Student: The target is the bacterial DNA-binding protein HU: MRKPELAAAIADRTGLSRDKAGEIITAFTDQILAAAARGEDVTLLGFGSFCVRQRAARNGRNPKTGEALQVPEGRTVAFRAGKGLKAALR

The starting minibinder has 90 residues: SKEYRKVVKQAQNAAVQSLDVVKAYFNGEAPDEEMIRKIEKQIANLKKTLKKLKDYLKKNGKSEKVSFLIQFIKLFINMLKQQKRQLENQ

Predicted starting complex, target first:
């Protein structure tokens, strides 16, 4: 499912226009992006959490050349499903 | 029914108003103190809307659209609370 199909589904379930539903999806993902940039988690009660973790610099290998390289520190985002989402899976 | 359409329309309007506040935050449209007040007012509006939706379900029984709107309004409350927290910490 891509954004246009998600916007249509939200529009159907809320009665909002597809354009407005699309704007809301964008605002939501922008909020998550902004929180991630600050290192903050976003929790949706009953659904799950978007968690930001700091990853330390480490040694690795260039997968194309096999040469050793230093992988710089970075950040990653993980999603952790909550009870409501897990219950929907059965 | 007229009651159903009224509560659905109130929820739709509250969602659009919340979108406008979220956008104002991202665009830096007001000084932080004014933005906090706008956010607080919209959270209060969303909580009133949430109560009306819940009261509708108590009176009228199941409605998938009203139940979805409850979760949708809660999403906006979470988004706005996070924006307020960011402004208060910065």
């Amino acid at each position: 499912m891509r954004k246009p199909e998600l916007a249509a589904a939200i529009a159907d379930r809320t009665g909002l226009s597809r354009d407005k539903a699309g704007e809301i999806i964008t605002a939501f993902t922008d909020q998550i992006l902004a929180a991630a940039a600050r290192g903050e988690d976003v929790t949706l009660l009953g659904f799950g959490s978007f968690c930001v973790r700091q990853r330390a610099a480490r040694n690795g290998r260039n997968p194309k050349t096999g040469e050793a390289l230093q992988v710089p520190e970075g950040r990653t985002v993980a999603f952790r499903a909550g009870k409501g989402l897990k219950a929907a899976l059965r | 029914s007229k009651e159903y359409r009224k509560v659905v329309k109130q929820a739709q309007n509250a969602a659009v108003q919340s979108l406008d506040v979220v956008k104002a935050y991202f665009n830096g449209e007001a000084p932080d103190e004014e933005m906090i007040r706008k956010i607080e007012k919209q959270i209060a509006n969303l909580k009133k809307t949430l109560k009306k939706l819940k009261d509708y379900l108590k009176k009228n029984g199941k409605s998938e659209k009203v139940s979805f709107l409850i979760q949708f309004i809660k999403l906006f409350i979470n988004m706005l609370k996070q924006q307020k927290r960011q402004l208060e910490n910065q």

Where do they meet?

Tutor: All structures and binding outcomes here are computed, not measured. Binder helices 1 and 3 cover a mostly helical site. Binder L19, F72, L75, F76 and M79 meet a hydrophobic patch including target I10, I24, A27 and F28, bordered by polar target residues R13, T14, E23, Q31 and R38.

Student: Would K65→R with Q86→H help or hurt the interaction?

Tutor: Help, by prediction, so this becomes the working design. In helix 3, K65 only rests against target R13, whereas R65 hydrogen-bonds to the backbone of target D12 and R13, a plausible source of the gain. H86, like the glutamine, lies against target R38.

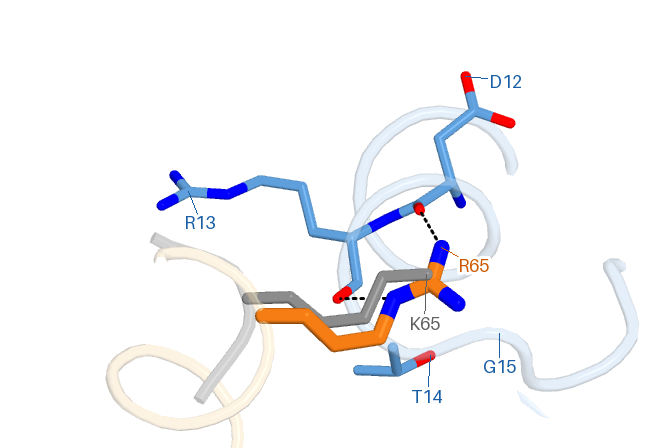
K65→R beside target D12, R13 and T14, with the old side chain gray, the new one orange and target residues blue. The close-ups each come from a single predicted structure, whose polar contacts are dashed; the text goes by what most predictions agree on, which may be fewer bonds.

Student: Would you expect L19→R with Q82→R to loosen the hold?

Tutor: Yes, the predicted hold loosens greatly, and both swaps are dropped. L19 sits against target E23 and I24, and Q82 hydrogen-bonds to target Q31. The variant has no reliable placement, though a charge beside target I24 could be costly.

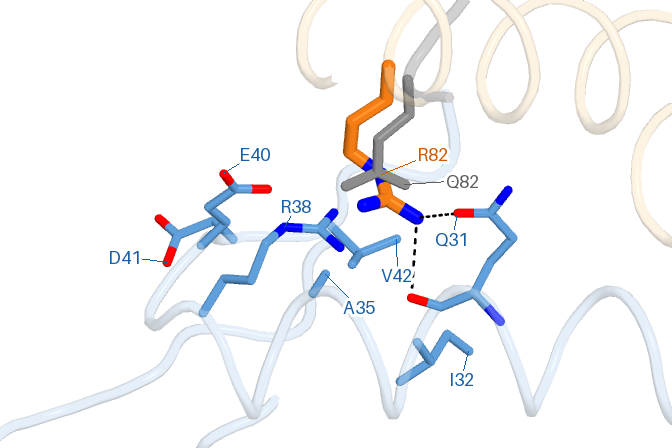
Q82→R near target Q31, R38 and D41.

Student: Any binding benefit from Q12→F with F72→Y?

Tutor: None, the pair is a large predicted liability. Phenylalanine cannot reproduce Q12's hydrogen bond to the target T14 backbone, and tyrosine adds a hydroxyl where F72 meets target I10, L16 and I24. Either might matter, but the new contacts are uncertain.

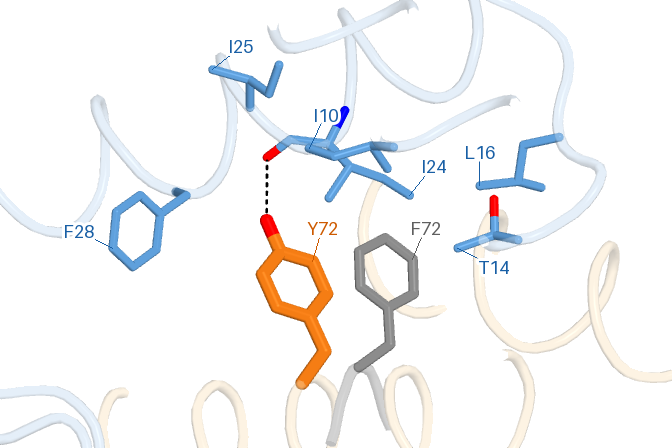
F72→Y among target I10, T14, L16 and I24.

Student: What is the net effect of R65→F, F76→V and H86→Y?

Tutor: A large net loss in modelled binding, with no dependable pose. Phenylalanine cannot supply R65's hydrogen bonds, and valine may fall short of target I24, which F76 reaches. The swap beside target R38 could contribute too.

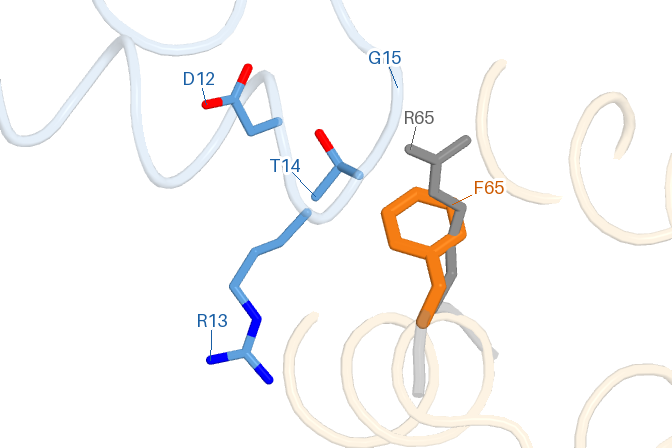
R65→F near target D12, R13 and T14, with the variant laid onto the earlier design's pose.

Student: What's the likely effect of N27→K with N78→M?

Tutor: Likely a gain in binding, and both carry forward. Binder position 27 makes no steady contact either way. N78 hydrogen-bonds to the target T43 backbone, while M78 merely brushes target F28, V42, T43 and L44. Methionine may suit those mostly greasy neighbours, but the contacts don't clearly explain the gain.

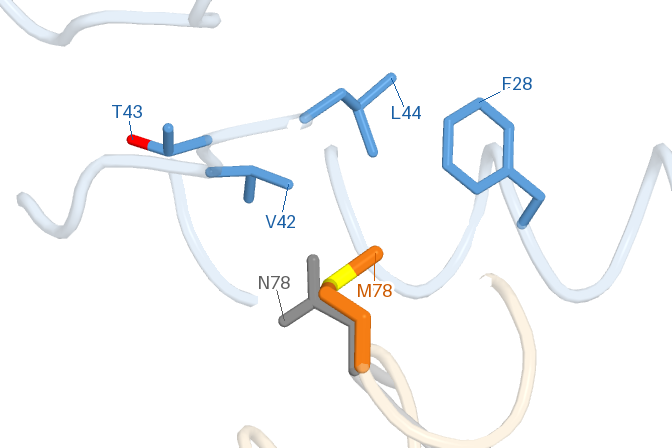
N78→M beside target F28, V42, T43 and L44.

Student: Would L69→F, F72→L and Q83→I help or hurt?

Tutor: They are predicted to help, and all join the working design. F69 keeps the contact with target T14, L72 only grazes the patch F72 covers, and I83 stays against target Q31 without glutamine's hydrogen bond. Binder F68 now reaches target I10, so helix 3 may settle better, though no single swap can be credited.

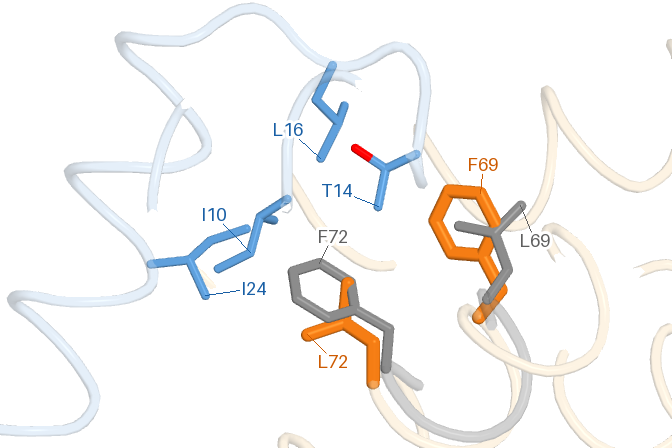
F72→L and L69→F near target I10, T14, L16 and I24.

Student: Would you expect K23→Y with H86→Y to loosen the hold?

Tutor: Yes, the modelled hold loosens, so neither stays. Y23 trades a salt bridge with target E23 for a hydrogen bond to its backbone. Y86 still touches target R38 but lacks the hydrogen bond H86 now makes. Those lost polar links may be the cost.

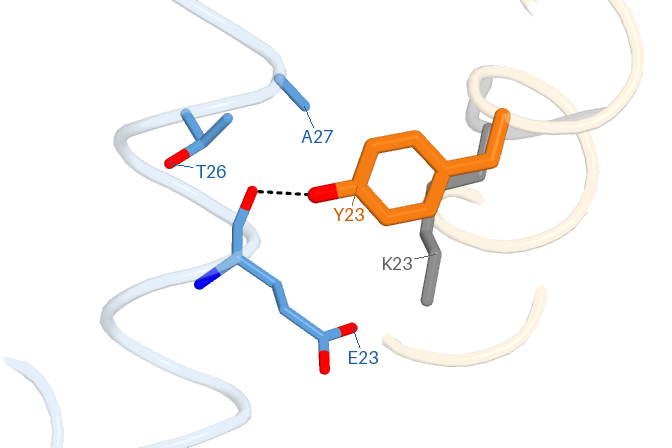
K23→Y beside target E23, T26 and A27.

Student: Any benefit from V16→Q with R65→Y?

Tutor: None, predicted binding is far worse. V16 lightly touches target L16 and K20, while R65 grips the target backbone. Losing that grip is a plausible cause, but the variant cannot be placed reliably.

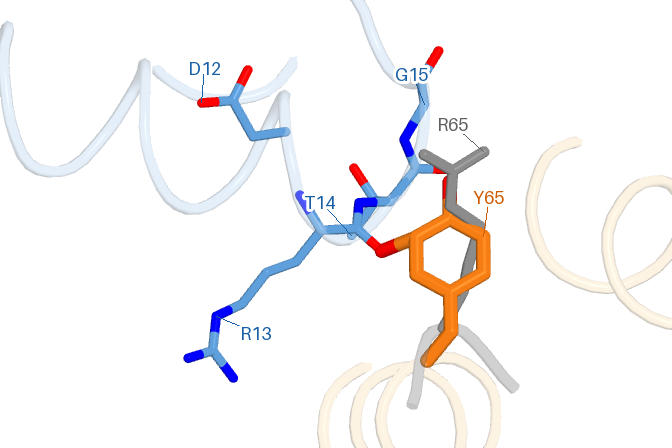
R65→Y near target D12, R13 and T14.

Student: What is the net effect of V22→L with M79→H?

Tutor: A large computed loss. L22 meets target A27 more fully than valine does, but H79 loses methionine's contact with that alanine and the backbone hydrogen bond to target Q31. A polar ring probably fits here less well than a flexible, hydrophobic chain.

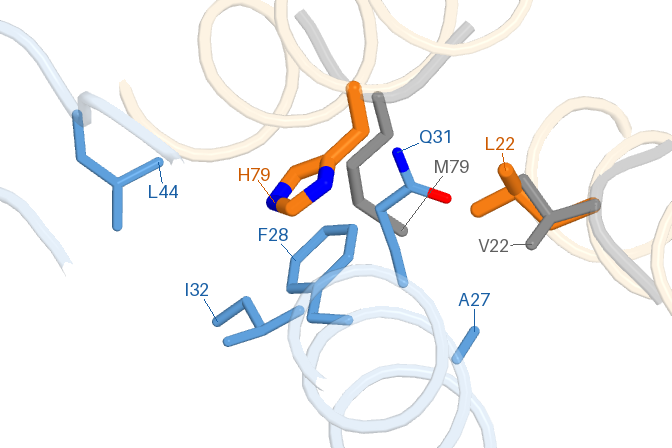
M79→H and V22→L around target A27, F28 and Q31.

Student: What's the likely effect of V16→L with F76→D?

Tutor: Likely a loss in binding. The new leucine sits more snugly against target L16 and K20, but D76 gives up F76's contact with target I24, and binder M79 slips off target A27 and F28. Aspartate seems ill suited to this hydrophobic patch.

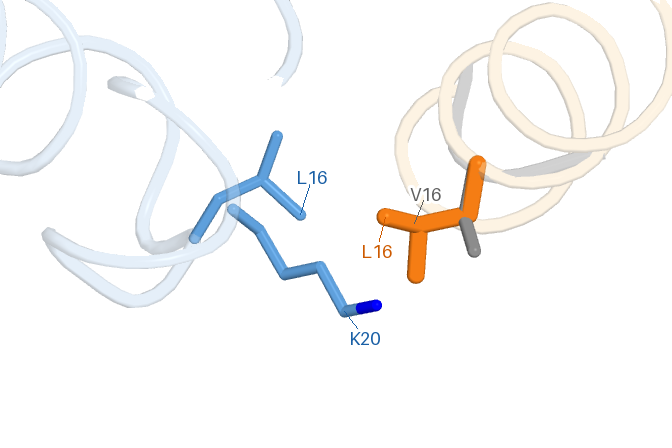
V16→L beside target L16 and K20.

Student: Would Y25→W, F68→E and H86→D help or hurt?

Tutor: This step is predicted to hurt badly, leaving no trustworthy pose. Y25 skims target R38, H86 hydrogen-bonds to it, and F68 covers target I10, R13 and T14. Replacing that phenyl ring with a charge may remove useful packing.

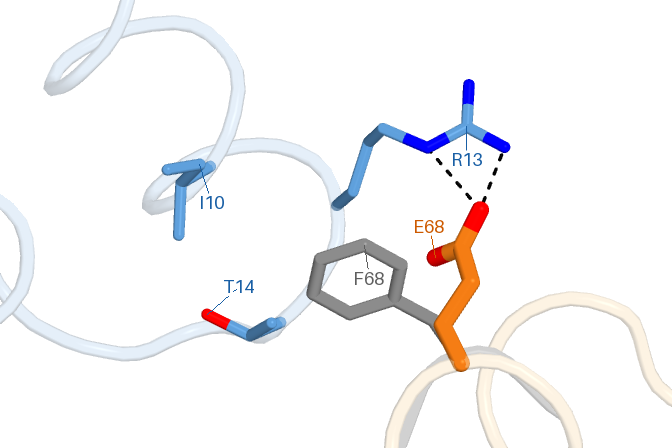
F68→E near target I10, R13 and T14.

Student: Would you expect Q12→N, F26→H and L75→V to loosen the hold?

Tutor: Yes, sharply, in the prediction. The shorter N12 misses the hydrogen bond to the target T14 backbone. F26 spans target D30, Q31 and A34, whereas H26 only grazes the aspartate. V75 still meets target F28, so lost reach in helix 1 may matter more.

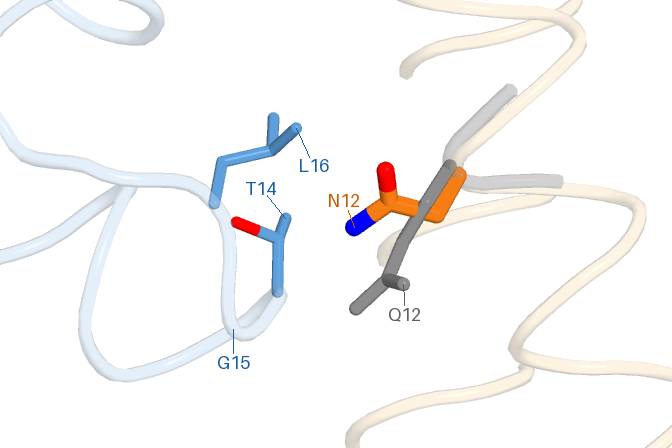
Q12→N beside target T14, G15 and L16.

Student: Any benefit from M79→I with Q82→A?

Tutor: None, they are a major predicted liability. I79 touches target Q31 but loses target A27 and F28, and alanine cannot make Q82's hydrogen bond. As with histidine, methionine's reach seems to be missed.

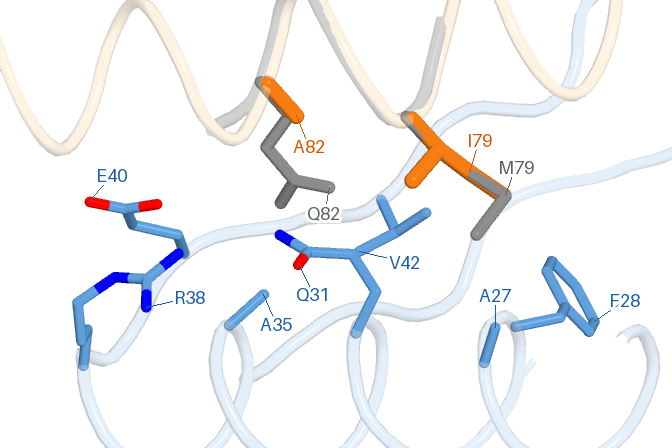
M79→I and Q82→A near target A27, F28 and Q31.

Student: What is the net effect of F76→D with Q82→T?

Tutor: A large net loss in predicted binding. D76 again leaves target I24, and T82 only brushes target Q31 and R38, without glutamine's hydrogen bond. Both aspartate variants fare worse, though neither isolates that swap.

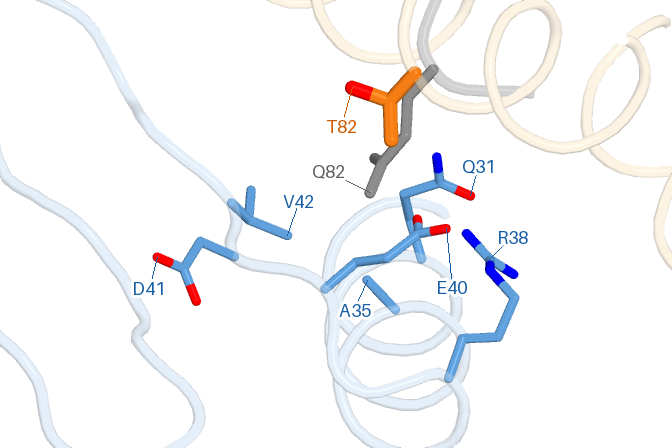
Q82→T near target Q31, A35 and R38.

Student: What's the likely effect of R65→Y with M78→A?

Tutor: Likely a large loss. Y65 rests against target R13 without arginine's hydrogen bonds, and A78 loses the contact M78 now has with target V42. Both polar anchoring and packing appear to suffer.

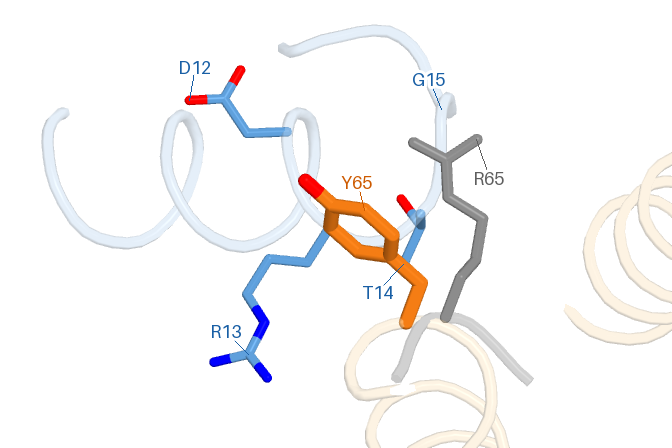
R65→Y beside target D12, R13, T14 and G15.

Student: Would F68→M with H86→E help or hurt?

Tutor: Hurt, heavily, by prediction. M68 keeps target I10 and R13 but loses target T14. E86 gains a salt bridge with target R38 yet sits near the like charge of target E40, and binder Q82 loses its bond to target Q31. Those costs may outweigh the new attraction.

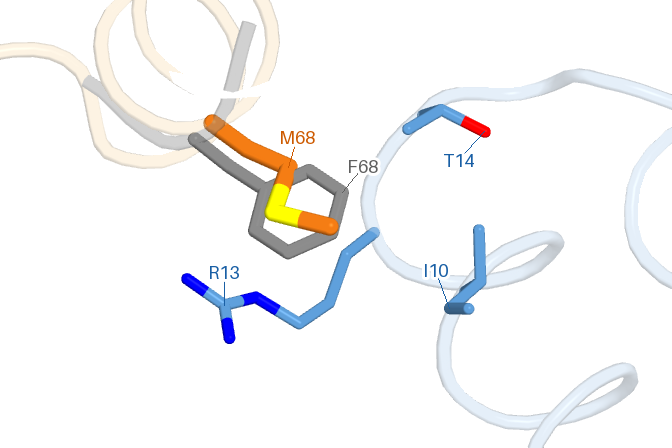
F68→M near target I10, R13 and T14.

Student: Which design comes out best?

Tutor: The working design after step six, carrying K65→R, Q86→H, N27→K, N78→M, L69→F, F72→L and Q83→I. It is predicted to bind far better than the start, with a confidently modelled interface: SKEYRKVVKQAQNAAVQSLDVVKAYFKGEAPDEEMIRKIEKQIANLKKTLKKLKDYLKKNGKSERVSFFIQLIKLFIMMLKQIKRHLENQ

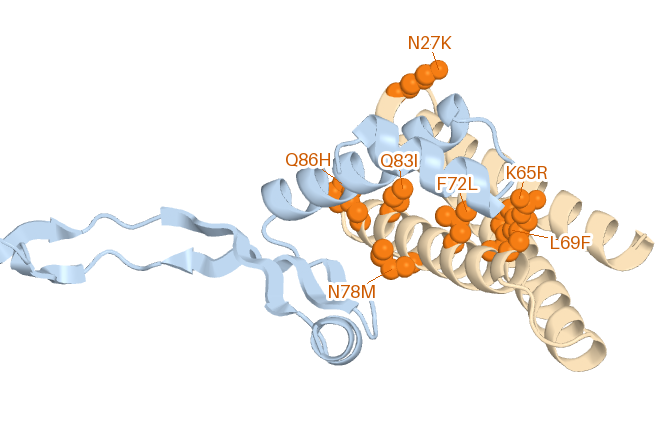
The final complex, with the target pale blue, the binder pale orange and side chains that differ from the start as orange spheres.

Student: So what does this target want from a binder?

Tutor: The predictions favor a hydrophobic centre: binder L19 and F76 on target I24, binder L75 and M79 on target F28, and binder M78 on target V42. Binder F68 and F26 extend it with aromatic rings, while leucine suffices at position 72.

Around it, they favor polar side chains that reach their partners: binder Q12 and R65 to the target backbone from D12 to T14, and binder K23, Q82 and H86 to target E23, Q31 and R38, respectively. They disfavor charges in the centre, aromatics at binder position 65, and shorter side chains at 12, 79 and 82. Since the swaps come in groups, each preference remains an inference.